# Reshaping a nanobody against a Bacteroidota HTH crp-type protein

The binder covers a mostly helical surface of its target, where aromatic and aliphatic side chains lie among polar ones and adjoining loops. The target is an HTH crp-type domain-containing protein from a Bacteroidota bacterium, and the binder is a 114-residue nanobody.

Target sequence: MFGFNIIKRYCDQNTDLLGTLHTILYNQINGRMATTLLYIDSFKQDYPEIFQLLSRKDIANFAGTSTESAVKLLKTVEKDGLIQLIEKNISIINYEALTEISKRG

Starting nanobody: QVQLQESGGGLVQAGGSLRLSCAASGSSISNNSVGWYRQAPGKQREFVAISFSGKTKYAGSVKGRFTISRDNAKNTVYLQMNSLEPEDTAVYYCNVFQNGGLYWGQGTQVTVSA

Co-folded model of the target and the binder:
């Protein structure tokens, strides 16, 4: 991830900028996971078992996050009904919603 | 942000060999999915080979003739292309999937003459 290019500003705007940066970073991580899932899914036609071949650590590396964060995000996305987790396999349930989340990151 | 540069393309006779290089700068690609794709004039870009998580996969049309490999010390991925055919003529691109994003190189031309 790039470091943020913060344009030099007056001091009294720094607090609002930090809040905005935290929101942007959170959305980027969720978007990166969605993009990662869609990327892996794009190979499913030729490699039907591709999700079973990848560990949670592998998926985390693709998304650029920690394994712990990747596991939490996957469970959240499942709880929202966008994917289903069965053992090591991941099935995308709602492609439209996942695509919208991917645009944030 | 990672930047990719392909090299090693050129003109070769049918049956010949070429080795393409994809050099990465800006960040390490050792833990990332890296792939090779090609696009012939008037055709869609098509998958050639991918390396991810210690595994490799190839398009059926190149299996047994092309080999993808990595040199992590040089932050570089290679595509060894043997037994080239005129149908392999295309611009070859590498890409990397990193931090939830897909990044492409500029491409290198491979031309295989009969």

Every structure and binding effect described here is computed rather than measured. Numbering runs sequentially along each chain, without an antibody scheme. Each trial alters the running best, initially the starting nanobody.

## Trial 1: p.Lys57Ala

Binder Lys57, in CDR2, rests against target Tyr47.

Q: True or false: p.Lys57Ala binds less tightly than the running best.

A: False; predicted binding is roughly equal, and lysine stays. Alanine makes no lasting contact, which suggests that lysine contributes little overall.

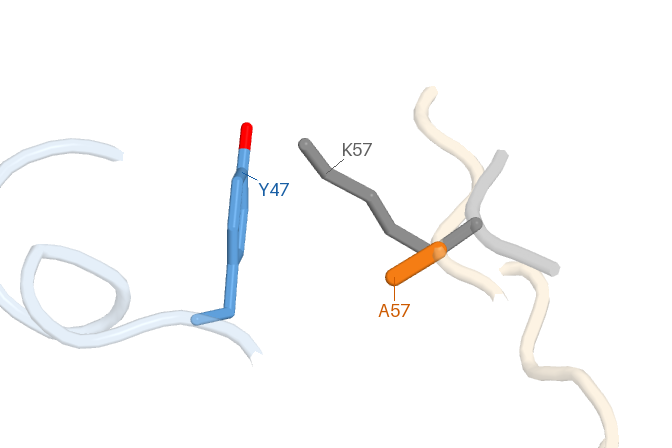
Replacement p.Lys57Ala beside target Tyr47, with the old side chain gray, the new one orange and target residues blue. Here and below, any dashes link polar atoms that lie close in one sampled model; some don't hold up in repeat predictions, and the text doesn't count them.

## Trial 2: p.Lys57Leu

Leucine now replaces the same binder lysine beside target Tyr47.

Q: How does p.Lys57Leu fare against the running best?

A: It is predicted to fare better and is carried forward. Leucine still meets target Tyr47. Hydrogen bonds appear from binder Ser53 to target Asp58 and from the binder's Tyr58 backbone to target Tyr47, while binder Phe52 leaves target Ile50. Leucine probably offers the aromatic ring a better nonpolar partner than charged lysine or small alanine.

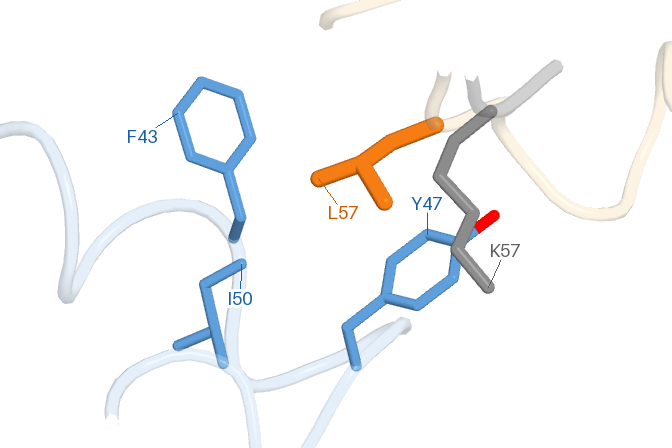
Replacement p.Lys57Leu with target Phe43, Tyr47 and Ile50.

## Trial 3: p.Tyr58Pro

Binder Tyr58, in CDR2, hydrogen-bonds through its backbone to target Tyr47.

Q: What is the expected affinity change for p.Tyr58Pro?

A: A predicted increase, so proline joins the running best. The backbone bond persists, binder Phe52 regains target Ile50, and binder Leu57 reaches target Leu53. Proline restricts backbone motion and may hold this stretch in a shape that suits the target.

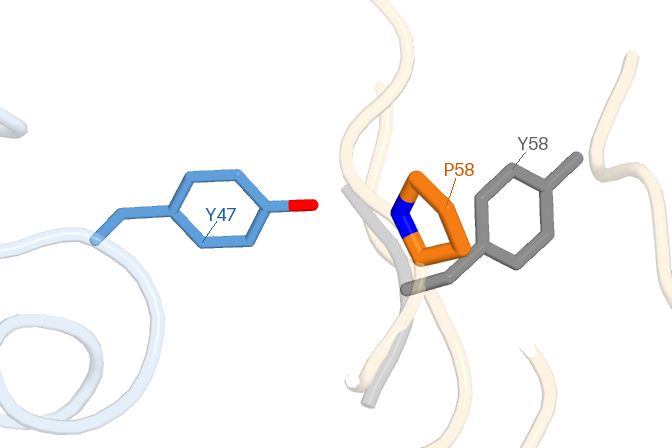
Replacement p.Tyr58Pro with target Tyr47.

## Trial 4: p.Ser33Phe and p.Leu102Ile

Binder Ser33, in CDR1, touches target Tyr39 and Phe62, hydrogen-bonding to the tyrosine. Binder Leu102, in CDR3, also touches that tyrosine.

Q: Could you say whether p.Ser33Phe with p.Leu102Ile is favourable for binding?

A: The pair is predicted to be neutral and is dropped. Isoleucine keeps leucine's contact, while phenylalanine trades serine's hydrogen bond for contact with target Phe43. Binder Tyr37 and Asn95 gain hydrogen bonds to target Tyr39, as does the binder's Asn31 backbone to target Asn61. However, binder Phe47 leaves target Tyr47 and binder Phe52 leaves target Phe62, so gains and losses may cancel.

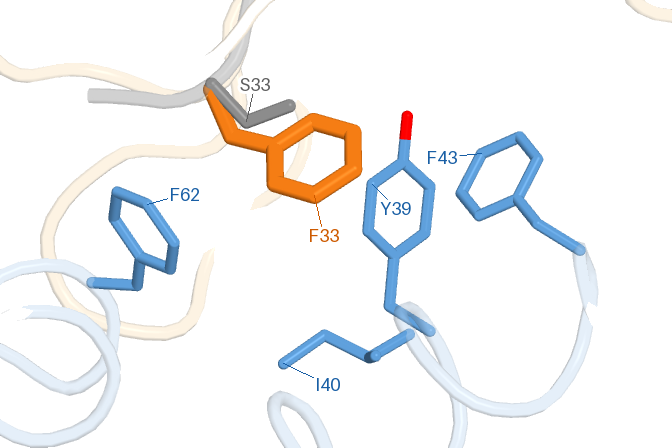
Replacement p.Ser33Phe with target Tyr39, Ile40, Phe43 and Phe62.

## Trial 5: p.Phe97Leu

Binder Phe97, in CDR3, lies against target Thr35, Thr36, Tyr39 and Phe62.

Q: Would p.Phe97Leu be considered affinity-maturing?

A: No, predicted affinity stays flat, and the running best stands. Leucine keeps the aromatic partners but loses the threonines, and binder Leu57 leaves target Leu53. A smaller nonpolar side chain apparently suffices here.

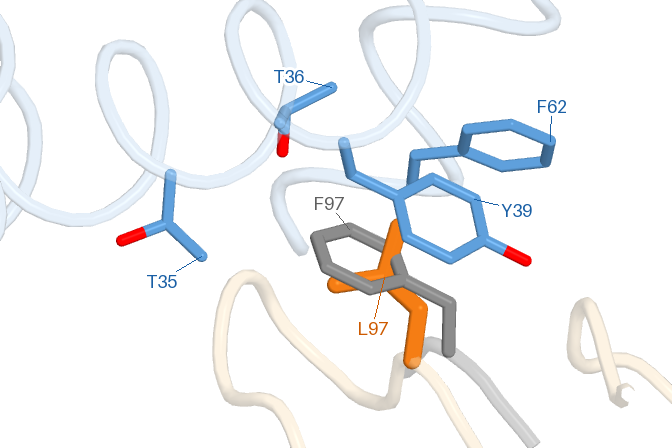
Replacement p.Phe97Leu with target Thr35, Thr36, Tyr39 and Phe62.

## Trial 6: p.Ser33Phe

Binder Ser33, which hydrogen-bonds to target Tyr39 and touches target Phe62, now changes alone.

Q: How does binding shift, if at all, with p.Ser33Phe?

A: Predicted binding hardly shifts, so serine stays. The ring adds target Phe43, and binder Tyr37 and Asn95 hydrogen-bond to target Tyr39. Losing serine's bond and binder Phe47's contact with target Tyr47 may offset this.

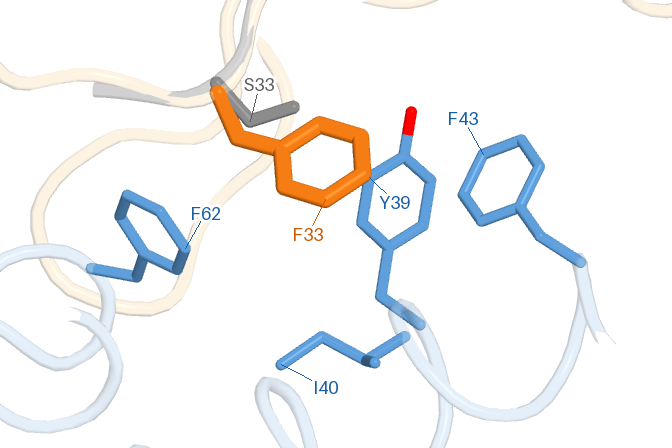
Replacement p.Ser33Phe with target Tyr39, Ile40, Phe43 and Phe62.

## Trial 7: p.Asn32Asp and p.Gly100Leu

Binder Asn32, in CDR1, grazes target Asn61 and Phe62. Binder Gly100, in CDR3, hydrogen-bonds to target Phe62, backbone to backbone.

Q: True or false: p.Asn32Asp with p.Gly100Leu binds less tightly than the running best.

A: True, predicted binding weakens, and neither is kept. Aspartate has no stable contact. Leucine reaches target Arg32, Thr35 and Ala63, but binder positions 99 and 100 lose their backbone bonds to target Phe62. Contacts with target Thr36 and Leu53 also lapse, although binder Lys55 gains a salt bridge to target Asp58. Disrupted backbone pairing is a plausible cause, but neither replacement is isolated.

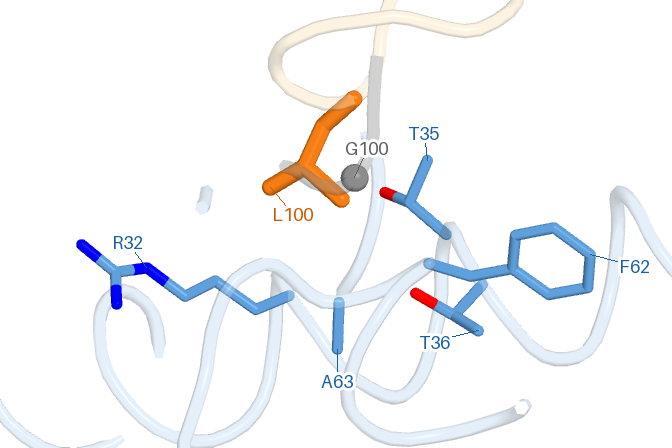
Replacement p.Gly100Leu with target Arg32, Thr35, Thr36, Phe62 and Ala63.

## Trial 8: p.Ile50Glu

Binder Ile50, in CDR2, sits against target Phe43.

Q: How does p.Ile50Glu fare?

A: It is predicted to fare worse and is discarded. Glutamate still touches target Phe43 and hydrogen-bonds to target Tyr39, but binder Phe47 and Leu57 lose target Tyr47 and Leu53, respectively. Burying a charge among aromatic rings probably costs more than the bond returns.

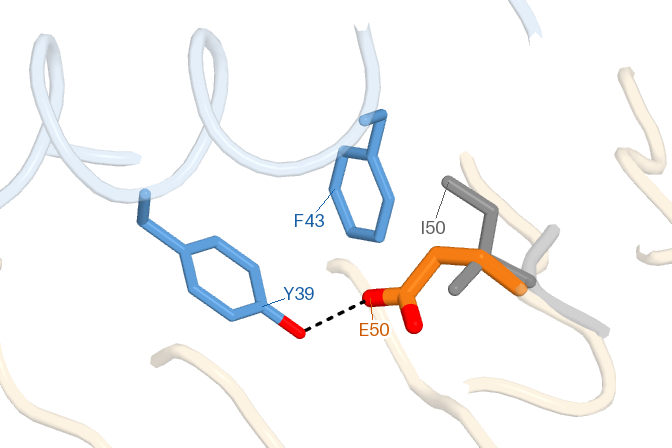
Replacement p.Ile50Glu with target Tyr39 and Phe43.

## Trial 9: p.Leu57Ile

Binder Leu57 contacts target Tyr47 and Leu53.

Q: What affinity change is expected for p.Leu57Ile?

A: A predicted decrease, so leucine stays. Isoleucine keeps target Tyr47 and exchanges target Leu53 for target Ile50. That tyrosine loses its contact with binder Phe47 and its bond to the binder's Pro58 backbone. Branching closer to the backbone may disturb the local fit.

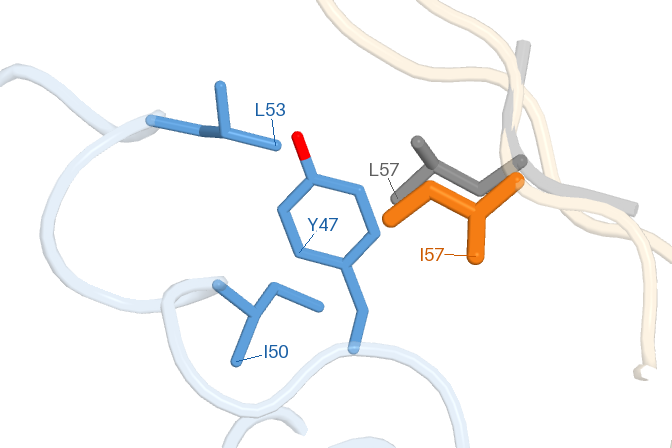
Replacement p.Leu57Ile with target Tyr47, Ile50 and Leu53.

## Trial 10: p.Ser33Phe and p.Phe97Leu

Binder Ser33 and Phe97 both touch target Tyr39 and Phe62, with the phenylalanine extending to target Thr35 and Thr36.

Q: Could you say whether combining p.Ser33Phe and p.Phe97Leu is favourable?

A: Yes, it is predicted to be favourable, and both enter the running best. Binder Phe33 meets target Tyr39, Ile40, Phe43 and Phe62, while binder Leu97 meets target Thr36, Tyr39 and Phe62. Binder Tyr37 and Asn95 hydrogen-bond to target Tyr39, although binder Phe47 leaves target Tyr47 and binder Leu57 leaves target Leu53. Each replacement alone is about neutral, so the gain needs both. Perhaps the smaller leucine makes room for the new ring to settle.

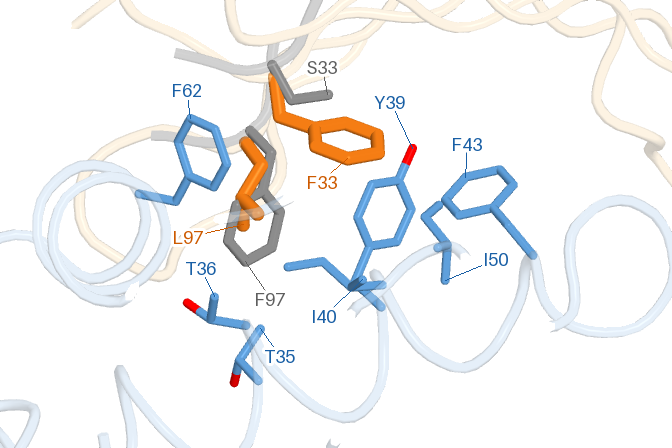
Replacements p.Ser33Phe and p.Phe97Leu with target residues including Thr36, Tyr39, Ile40, Phe43 and Phe62.

## Trial 11: p.Asn32Leu and p.Leu57Ile

Binder Asn32 brushes target Phe62, and binder Leu57 rests on target Tyr47.

Q: Would p.Asn32Leu with p.Leu57Ile count as affinity-maturing?

A: No, the pair erodes predicted affinity and is dropped. Binder Leu32 only skims target Asn61 and Phe62, and isoleucine retains target Tyr47. Binder Phe33 gains target Ile50, but binder Tyr37 leaves target Phe43 and binder Gly60 loses its backbone bond to target Asp46. Trial 9 makes isoleucine the likelier cause, without clearing its partner.

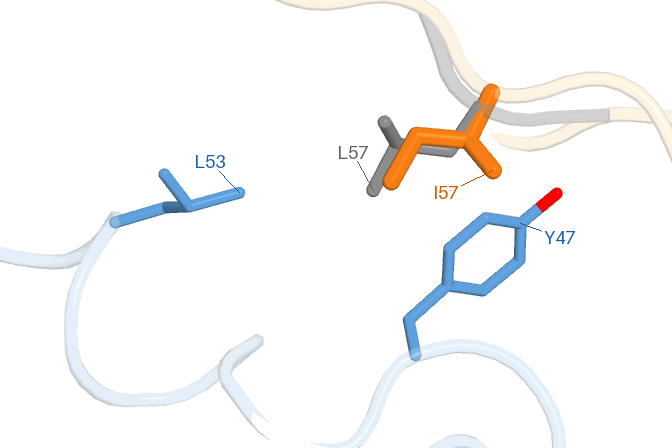
Replacement p.Leu57Ile with target Tyr47 and Leu53.

## Trial 12: p.Phe33Asp

Binder Phe33 lies among target Tyr39, Ile40, Phe43 and Phe62.

Q: Can you tell how binding shifts, if at all, with p.Phe33Asp?

A: Predicted binding shifts sharply downward, so phenylalanine stays. Aspartate retains only target Phe62. Binder Asn95 and Asn99 lose their hydrogen bonds, and binder Phe52 leaves target Leu53. A short, charged side chain seems badly suited to this nonpolar cluster.

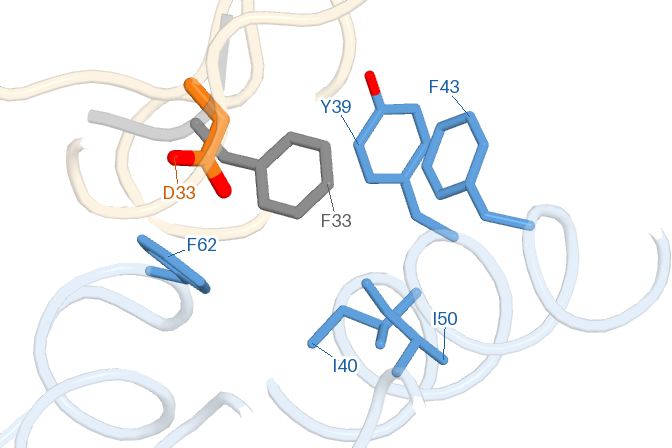
Replacement p.Phe33Asp with target Tyr39, Ile40, Phe43, Ile50 and Phe62.

## Trial 13: p.Asn31Leu

Binder Asn31, in CDR1, makes glancing contact with target Phe62.

Q: True or false: p.Asn31Leu binds less tightly than the running best.

A: False; modelled binding is roughly equal, and asparagine stays. Leucine merely brushes target Asn61 and Phe62, while binder Phe33 gains target Ile50. Binder position 31 is probably too peripheral to matter much.

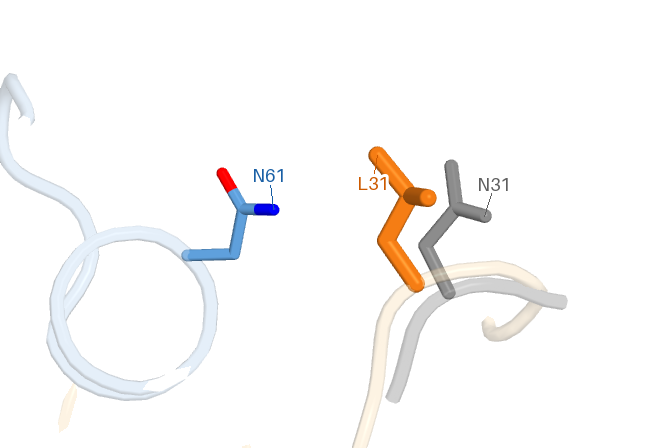
Replacement p.Asn31Leu with target Asn61.

## Trial 14: p.Asn95Trp

Binder Asn95, in CDR3, hydrogen-bonds to target Tyr39.

Q: How does p.Asn95Trp fare compared with the running best?

A: It is predicted to fare worse and is not kept. Tryptophan touches target Tyr39 and Phe43 but forfeits the hydrogen bond, and binder Tyr37 stops resting against target Tyr39. The bulky ring may crowd an already fitted spot.

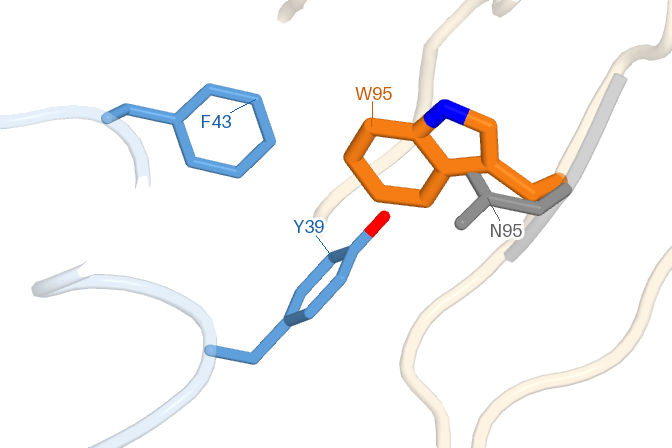
Replacement p.Asn95Trp with target Tyr39 and Phe43.

## Trial 15: p.Asn99Gly and p.Gly100Arg

In CDR3, binder Asn99 and Gly100 form backbone hydrogen bonds with target Phe62's backbone. The asparagine also touches target Gly64.

Q: What is the expected affinity change for p.Asn99Gly with p.Gly100Arg?

A: A predicted decrease, so both are dropped. Binder Gly99 keeps its bond but loses target Gly64, while arginine loses its position's bond and lies against target Arg32. Neighbouring positive charges or lost glycine flexibility could contribute, though the replacements' effects cannot be separated.

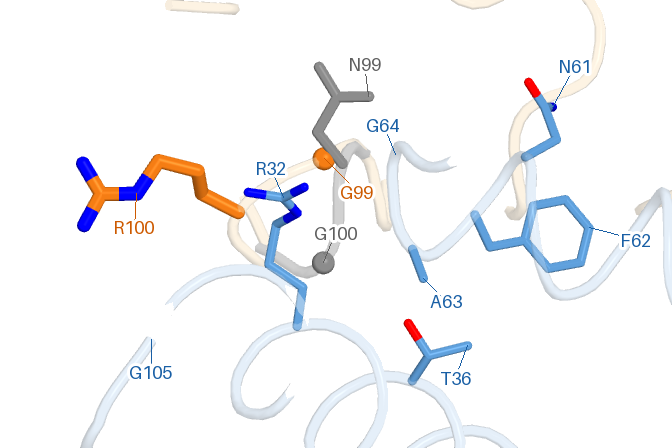
Replacements p.Asn99Gly and p.Gly100Arg with target residues including Arg32, Phe62 and Gly64.

## Trial 16: p.Ile50Val

Binder Ile50 still leans on target Phe43.

Q: Could you say whether p.Ile50Val is favourable for binding?

A: It is predicted to be neutral, and isoleucine stays. Valine keeps the contact, suggesting that a smaller nonpolar residue serves. Binder Phe33 and Leu57 gain target Ile50, and the leucine also gains target Leu53. The contacts do not explain why these additions bring no benefit.

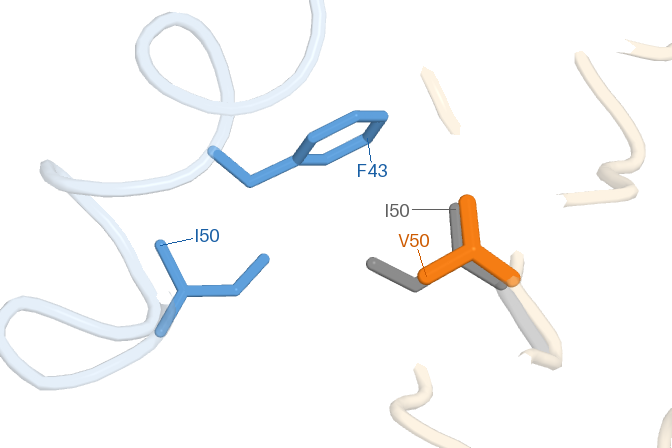
Replacement p.Ile50Val with target Phe43 and Ile50.

## Trial 17: p.Phe52Asp

Binder Phe52, in CDR2, covers target Ile50, Leu53 and Leu54.

Q: Would p.Phe52Asp be considered affinity-maturing?

A: No, it severely erodes predicted affinity and is discarded. Aspartate only grazes target Leu54, and binder Ser53 loses its bond to target Asp58, although binder Leu102 gains target Thr35. The likely cost is an uncovered aliphatic patch, perhaps compounded by repulsion from target Asp58.

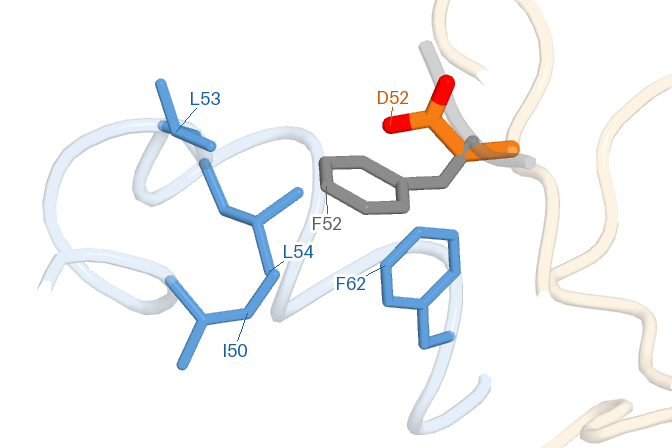
Replacement p.Phe52Asp with target Ile50, Leu53, Leu54 and Phe62.

## Trial 18: p.Phe33Ile and p.Leu57Arg

Binder Phe33 contacts target Tyr39, Ile40, Phe43 and Phe62, while binder Leu57 contacts target Tyr47.

Q: How does binding shift, if at all, with p.Phe33Ile and p.Leu57Arg?

A: Predicted binding shifts downward, and neither is kept. Isoleucine misses target Phe43 but holds the ring's other partners, and arginine still touches target Tyr47. Shorter reach, added charge or both may be responsible.

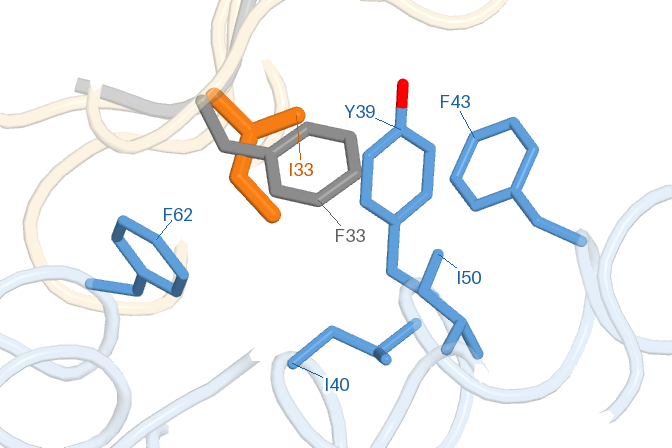
Replacement p.Phe33Ile with target Tyr39, Ile40, Phe43, Ile50 and Phe62.

## The design with p.Ser33Phe, p.Lys57Leu, p.Tyr58Pro and p.Phe97Leu

The overall best is the design from trial 10. It is predicted to bind far better than the starting nanobody, and its interface is modelled with confidence.

Final sequence: QVQLQESGGGLVQAGGSLRLSCAASGSSISNNFVGWYRQAPGKQREFVAISFSGKTLPAGSVKGRFTISRDNAKNTVYLQMNSLEPEDTAVYYCNVLQNGGLYWGQGTQVTVSA

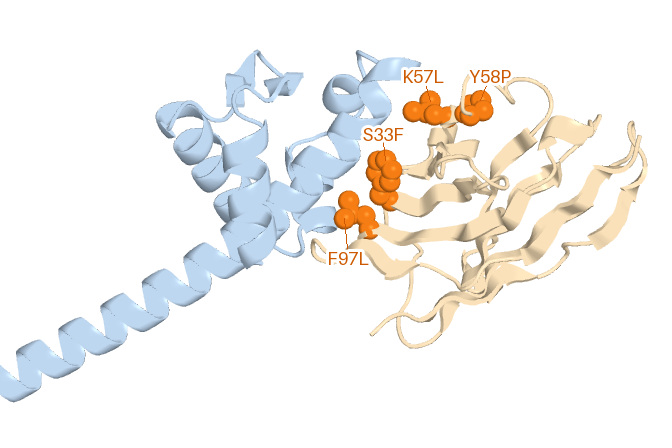
The whole final complex, with the target pale blue, the binder pale orange and side chains that differ from the start as orange spheres.

## What this target wants from a binder

The predictions favour nonpolar side chains shaped to fit together. Binder Phe33 paired with Leu97 suits the cluster around target Tyr39, Phe43 and Phe62. Binder Phe52 covers target Ile50, Leu53 and Leu54, and either isoleucine or valine at binder position 50 serves against target Phe43. Beside target Tyr47, the preferred binder residues are Leu57 and Pro58.

The favoured design also keeps its hydrogen bonds: binder Tyr37 and Asn95 to target Tyr39, binder Ser53 to target Asp58, and the binder's backbone to target Asp46, Tyr47 and Phe62.

The predictions argue most strongly against aspartate at binder positions 33 and 52, and also against glutamate at 50, isoleucine at 57 and tryptophan at 95. Keeping binder Gly100 looks prudent, although it is only ever replaced alongside another residue.